Designing an antibody Fv against an ATP-dependent RNA helicase from a Gammaproteobacteria bacterium

Target sequence: MNRRTATVAQTATTTPDLIRNRVALLIRHYLSTRSPAIAASVVRHIEQLCDHPEFDGDSEERCMYLRLRRHWRWLSIAPTELRSHV

Starting design, numbered sequentially along each chain: VH: QVQLQQPGAELVKPGASVKLSCKASGYTSTSYEIHWVKQRPGRGLEWIGRIVLKSGKTAYNEKFKSKATLTVDKPSSTAYMALSSLTSADSAVYYCARLTSGKSLAFDYWGQGTTLTVSS VL: QAVVTQESALTTSPGETVTLTCRSSTGAVADRYIPNWVQEKPDHLFTGLIGGLGKRVPGVPARFSGSLIGDKAALTITGGQTEDEAIYFCALTYGALHVFGGGTKLTVL

Predicted complex (target, then binder):
């Protein structure tokens, strides 16, 4: 009860490394599905990472994620035909 | 309140080296990344390089790779820039600036600048 | 090496809207760079204005906004004030590297 229930109730304790991994997995999942919902999830996870209190990424890593967010934001709202050219 | 303290002036001879300091104070838990910028009249701003305080990781403008060396002393929260083989072209005001944490990526706080004069 | 180009000077009046631009010699800003805006007031007083994603530095007035327009970054001052007379630098960030523009001198008459 204790550790498992506390872990489920405290999603804010997700580590930056776990979020980095989820972004990578979601991007690979998008390539097979072309789902705008998956693209939106990529954006949300990038934002979660950049706002994470323990995120220790330097300006280079932060710049990469901000540029990545711009691209994936476009994919989350673009017409279906344009999304197939990722 | 975050402050970046720099000496106001340095006078050095050509061929010598100088080590400029940038002491950070007032930090509460933000990441440390100190950037160095050169300003000459009529030439705008030139980015020299940056150092990540926590890791000591550096990045340099290729133009300055053989001129500048960035170091940090973590206990004193002081960043240093050593400039070597000084010439009159190195006479300038040199600023340190902090890059903000998170997704803003802004140069929010700047030192007052050190005026370096290279004169025979 | 990228050259970052800004207008050398612009003139506006109190209450008017003015837009400063910033472009790179090495492609559209939206494709490669994260823009950053800095204000220089007399006696080398530098302060940050706008960071990545157009986010204002805390304490910066709401009249300042950052955007991407065409292939350029833009700083817009909506309803400019006499105290906004300053030099405005853009910096374009790519990876760990930064390149400053030459600065735009804004005069408010």
């Amino acid at each position: 009860m204790n550790r498992r229930t506390a872990t489920v109730a405290q999603t804010a304790t997700t580590t930056p490394d776990l979020i980095r991994n989820r972004v990578a997995l979601l991007i690979r999942h998008y390539l097979s599905t072309r789902s705008p919902a998956i693209a939106a999830s990529v954006v949300r996870h990038i934002e979660q990472l950049c706002d994470h209190p323990e995120f220790d990424g330097d300006s280079e890593e932060r710049c990469m994620y901000l540029r990545l967010r711009r691209h994936w934001r476009w994919l989350s709202i673009a017409p279906t035909e344009l999304r197939s050219h990722v | 309140q975050v402050q970046l303290q720099q000496p106001g002036a340095e006078l050095v001879k050509p061929g010598a080296s100088v080590k400029l300091s940038c002491k950070a104070s007032g930090y509460t838990s933000t990441s440390y990344e100190i950037h160095w910028v050169k300003q000459r009249p009529g030439r705008g701003l030139e980015w020299i390089g940056r150092i990540v305080l926590k890791s000591g990781k550096t990045a340099y403008n290729e133009k300055f790779k053989s001129k500048a060396t960035l170091t940090v002393d973590k206990p004193s929260s002081t960043a240093y820039m050593a400039l070597s083989s000084l010439t009159s072209a190195d006479s300038a005001v040199y600023y340190c600036a902090r890059l903000t944490s998170g997704k803003s990526l802004a140069f929010d706080y700047w030192g007052q600048g050190t005026t370096l004069t290279v004169s025979s | 090496q990228a050259v970052v180009t800004q207008e050398s000077a612009l003139t506006t009046s109190p209450g008017e809207t003015v837009t400063l631009t910033c472009r790179s010699s090495t492609g559209a800003v939206a494709d490669r760079y994260i823009p950053n805006w800095v204000q220089e007031k007399p006696d080398h007083l530098f302060t940050g204005l706008i960071g990545g994603l157009g986010k204002r530095v805390p304490g910066v007035p709401a009249r300042f906004s950052g955007s991407l327009i065409g292939d350029k970054a833009a700083l817009t001052i909506t309803g400019g004030q006499t105290e906004d007379e300053a030099i405005y630098f853009c910096a374009l960030t790519y990876g760990a590297l930064h390149v400053f523009g030459g600065g735009t001198k804004l005069t408010v008459l």

All structures and binding effects described here are computed predictions, not experimental findings.

Variant 1. How does heavy K54N/light Y33L bind compared with the starting design? Prediction: more weakly. Heavy K54 in CDR-H2 only grazes target D56, while light Y33 in CDR-L1 hydrogen-bonds through its backbone to target R70. The variant has no reliable pose, so its contacts are unknown and neither change can be blamed alone. The starting design stays.

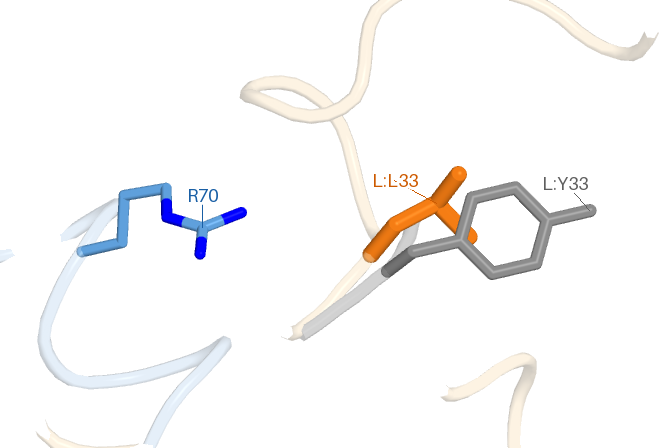
Light Y33L near target R70, with the old side chain gray, the new one orange and target residues blue. Throughout, dashed lines are the polar contacts of just the one model drawn; the description keeps to bonds found in a majority of the models.

Variant 2. Is light A30E neutral for binding? Prediction: yes, roughly neutral. Glutamate keeps the backbone hydrogen bond from this CDR-L1 position to target R70 but adds no salt bridge, which may explain the lack of gain. Elsewhere, heavy K103 stops packing against target D51. The change is not kept.

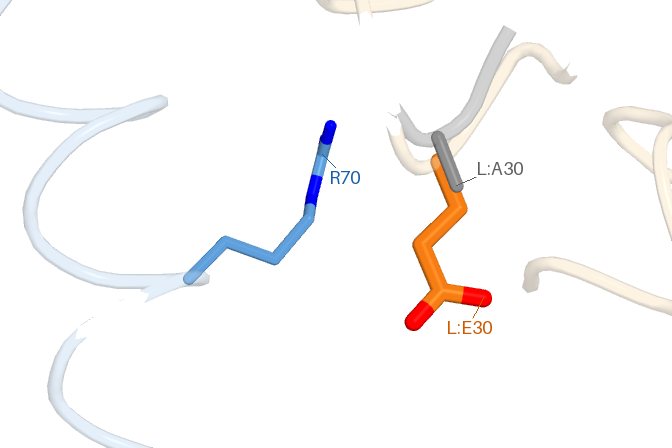
Light A30E beside target R70.

Variant 3. How does light G95N affect the favourability of binding? Prediction: it is essentially unaffected. In CDR-L3, glycine lightly brushes target S59, E60 and C63. Asparagine rests against E60 and hydrogen-bonds to target R67, yet these contacts bring no clear benefit, perhaps because polar groups must shed water to make them. Glycine stays.

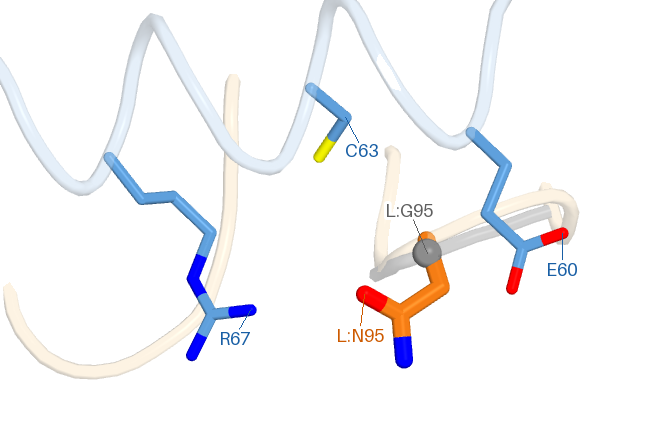
Light G95N with target E60, C63 and R67.

Variant 4. Does the binder attach better after heavy G102S? Prediction: no, about as before. This CDR-H3 glycine skims target C50 and R62, and serine merely adds a faint touch on target D51. A small side chain seems to fit without gripping anything. The starting design remains the best design so far.

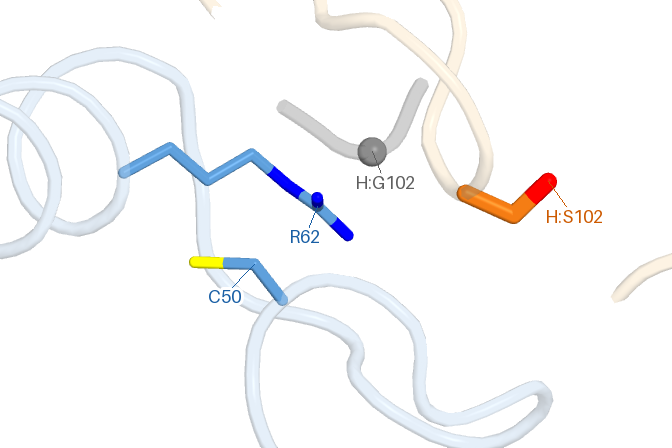
Heavy G102S near target C50 and R62.

Variant 5. How does heavy L99T/light Y94Q bind compared with the best design so far? Prediction: more weakly. Heavy L99 in CDR-H3 lies against target S59, and light Y94 in CDR-L3 against target R67. Smaller, polar replacements might weaken that packing, but no trustworthy pose emerges to show this or to separate the two effects. Both are dropped.

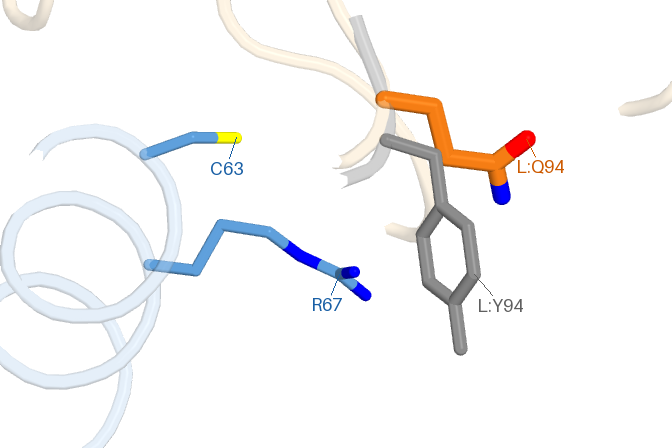
Light Y94Q with target C63 and R67.

Variant 6. Is heavy S101G/light Y94S a neutral pair? Prediction: yes, about neutral. Heavy position 101 in CDR-H3 just reaches target R62 with either residue. Light S94 gives up the tyrosine's packing and only grazes target C63 and R67, while light D31 gains a backbone hydrogen bond to R67. The aromatic ring therefore looks dispensable, at least in this pair. Neither change is kept.

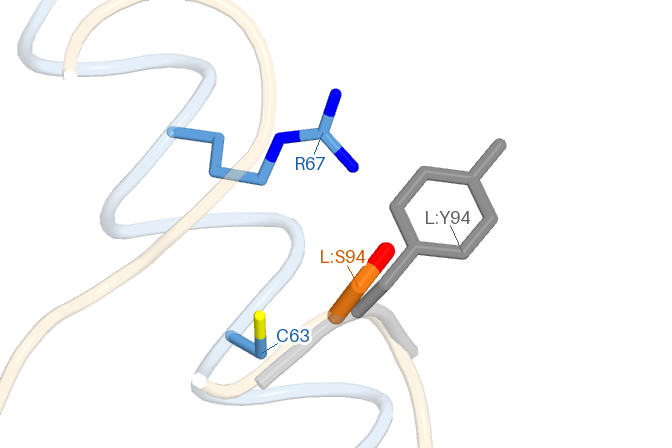
Light Y94S with target C63 and R67.

Variant 7. How does heavy K103R/light T93F affect the favourability of binding? Prediction: it goes up. In CDR-H3, heavy K103 packs and forms a salt bridge with target D51. Arginine lies along target E47, C50 and D51 and pairs with both acids, a reach that suits its broad, charged guanidinium group. In CDR-L3, light F93 touches target C63 less than threonine does, while light I34 gains packing there. The extra salt bridge is a plausible cause, though the changes are not tested separately. Both are carried forward.

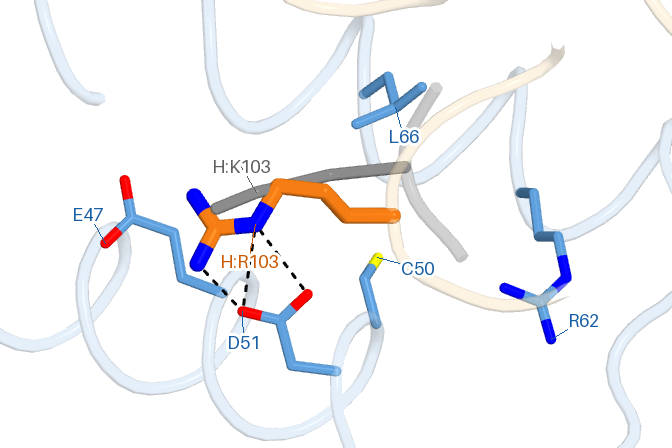
Heavy K103R among target E47, C50, D51, R62 and L66.

Variant 8. Does the binder attach better after heavy K54M? Prediction: no, much as before. In the best design so far, heavy K54 forms a salt bridge with target D56, whereas uncharged methionine makes no lasting contact. That bridge apparently contributes little. Lysine stays.

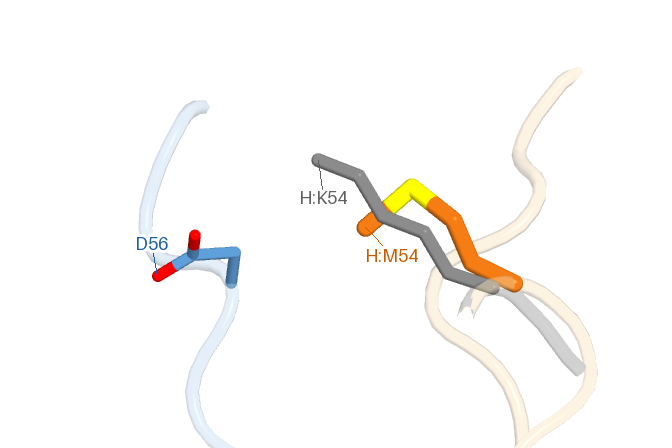
Heavy K54M near target D56.

Variant 9. How does heavy L105Y/light L53H bind compared with the best design so far? Prediction: far more weakly. Heavy L105 in CDR-H3 nestles among target S59, R62, C63 and L66, and light L53 in CDR-L2 sits against target L66 and R69. Rigid rings may crowd this helical surface, but the variant cannot be placed with confidence, and either change could be responsible. Both are discarded.

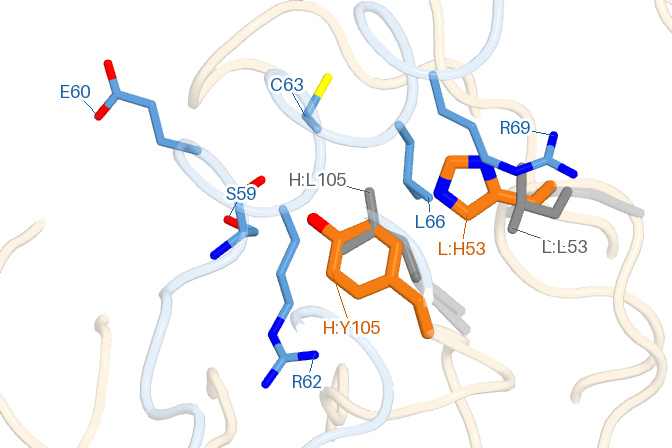
Heavy L105Y/light L53H laid onto the earlier design's pose, with target S59, E60, R62, C63, L66 and R69.

Variant 10. Is light A30Y neutral for binding? Prediction: no, it is strongly detrimental. Alanine's backbone hydrogen-bonds to target R70, but with tyrosine no dependable pose is found. A bulky ring might disturb this part of CDR-L1, although size alone is an incomplete explanation, since glutamate is tolerated in the starting design. Alanine stays.

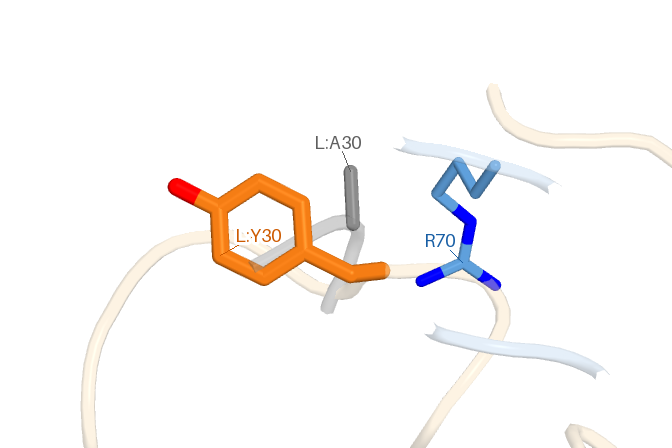
Light A30Y laid onto the earlier design's pose beside target R70.

Variant 11. How does light A30L affect the favourability of binding? Prediction: it falls sharply. Again there is no reliable pose in which to check the backbone bond to target R70. Together, leucine and tyrosine suggest that bulky, hydrophobic side chains suit this spot poorly, whereas flexible, charged glutamate may be able to turn toward water. The change is dropped.

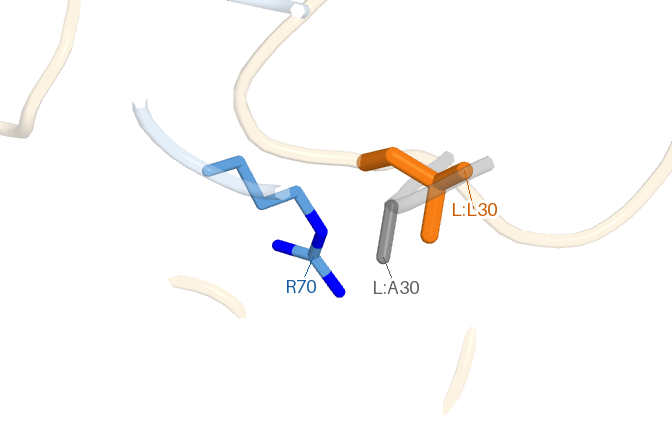
Light A30L beside target R70.

Variant 12. Does the binder attach better after light L53D? Prediction: yes, it attaches better. Leucine's packing on target L66 and R69 dwindles to a slight touch with aspartate. Heavy K54 and K57 also lose their salt bridges to target D56 and E60, respectively, and heavy L99 loosens from target S59. These contacts do not explain the gain. A negative charge near R69 may help, though no salt bridge appears. Light L53D joins the best design so far.

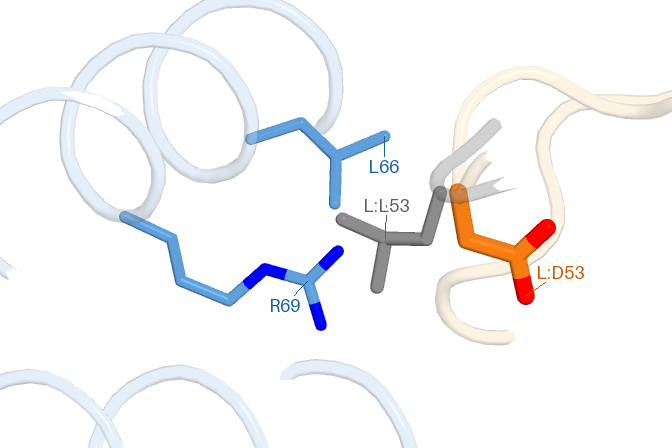
Light L53D with target L66 and R69.

Variant 13. How does light L97Q bind compared with the best design so far? Prediction: about equally well. Neither leucine nor glutamine at this CDR-L3 position keeps a contact with the target, which probably explains why polarity matters so little here. Leucine stays.

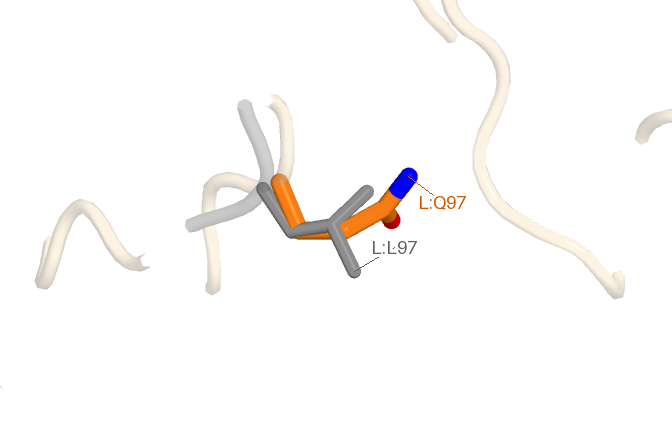
Light L97Q, with no target residue close enough to be drawn.

Variant 14. Is heavy L99H/G102M a neutral pair? Prediction: no, it is detrimental. Heavy position 99 only brushes target S59 either way, and heavy M102 loses glycine's faint contacts with target C50, D51 and R62. Heavy K57 regains its salt bridge to target E60, but R62 loses both a backbone hydrogen bond from heavy T100 and packing from heavy L105. The pair may shift CDR-H3 away from R62, though neither change is isolated. Both are dropped.

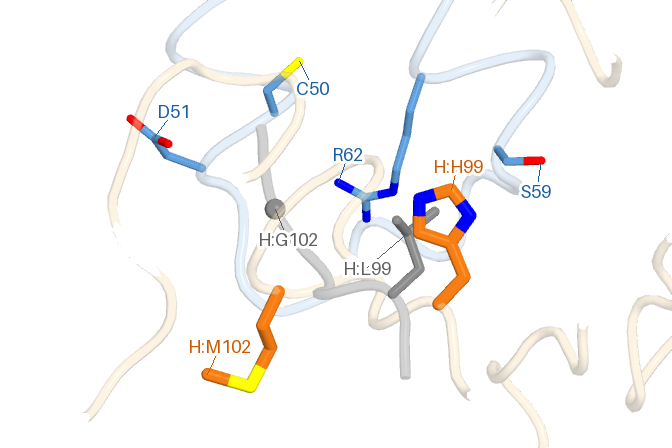
Heavy L99H/G102M with target C50, D51, S59 and R62.

Variant 15. How does light Y94D affect the favourability of binding? Prediction: it goes up. Tyrosine by now only grazes target R67, whereas aspartate hydrogen-bonds to it through the binder's backbone. Neighbouring light F93 settles onto target S59 and C63, although heavy T100 loses its bond to target R62 and light A96 its packing on target E60. CDR-L3 may be seating differently, helped by a negative charge near R67. That would fit the lack of gain with uncharged glutamine and serine, but both come in pairs, and aspartate shows no salt bridge. The change is carried forward.

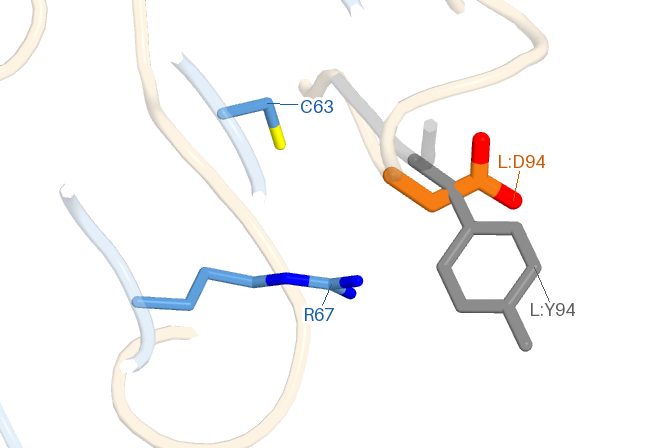
Light Y94D with target C63 and R67.

Variant 16. Does the binder attach better after heavy R103Y? Prediction: no, it attaches less well. Arginine packs against target E47, D51 and L66 and forms salt bridges with both acids, despite lying near the like-charged target R69. Tyrosine packs against target C50, D51, L66 and R69 and removes that repulsion, but loses both bridges. Charge pairing seems to matter more here than aromatic packing. Arginine stays.

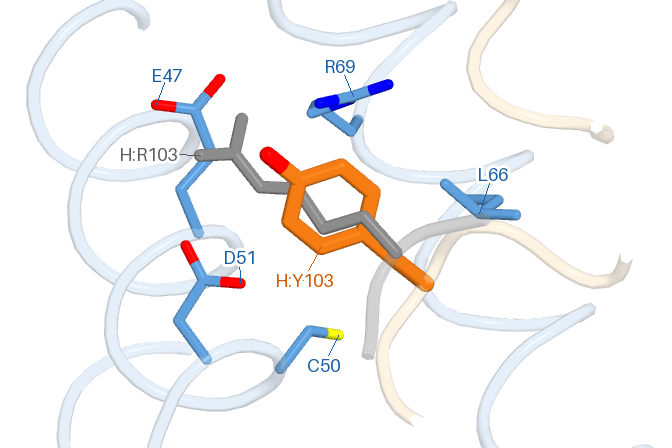
Heavy R103Y among target E47, C50, D51, L66 and R69.

The best design overall is variant 15, carrying heavy K103R and light L53D/T93F/Y94D. It is predicted to bind far better than the starting design, with moderate confidence in the modelled interface.

Final design: VH: QVQLQQPGAELVKPGASVKLSCKASGYTSTSYEIHWVKQRPGRGLEWIGRIVLKSGKTAYNEKFKSKATLTVDKPSSTAYMALSSLTSADSAVYYCARLTSGRSLAFDYWGQGTTLTVSS VL: QAVVTQESALTTSPGETVTLTCRSSTGAVADRYIPNWVQEKPDHLFTGLIGGDGKRVPGVPARFSGSLIGDKAALTITGGQTEDEAIYFCALFDGALHVFGGGTKLTVL

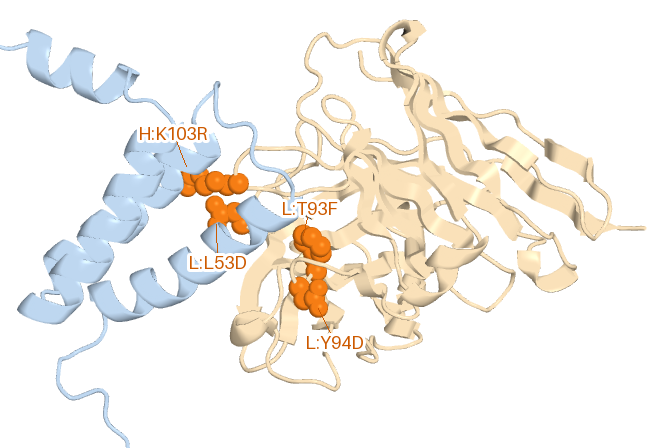
The whole final complex, with the target pale blue, the binder pale orange and side chains that differ from the start as orange spheres.

Against this target, the predictions favour a binder that matches local charges around a compact, packed centre. Heavy position 103 needs a long positive side chain, with arginine reaching both target E47 and D51. Heavy R50 and K57 pair with target D58 in a loop, and heavy E33 hydrogen-bonds to target S59, though these three positions are untested. In the centre, hydrophobic heavy L105, light I34 and light F93 together cover the helical patch of target S59, R62, C63 and L66.

The target's arginines are held largely by binder backbone: R62 by heavy G102, R67 by light R32 and D94, and R70 by light V29, A30 and Y33, with framework light L68 packing alongside. Aspartate is favoured at light 53 and 94, near target R69 and R67, even without salt bridges.

The predictions argue against leucine or tyrosine at light 30 and against trading the charge at heavy 103 for an aromatic ring. They also suggest keeping heavy L99, heavy L105, light Y33 and a small residue at heavy 102, although the losses at those positions all come from paired changes. The changes tried singly at heavy 54 and light 95 and 97 make little predicted difference.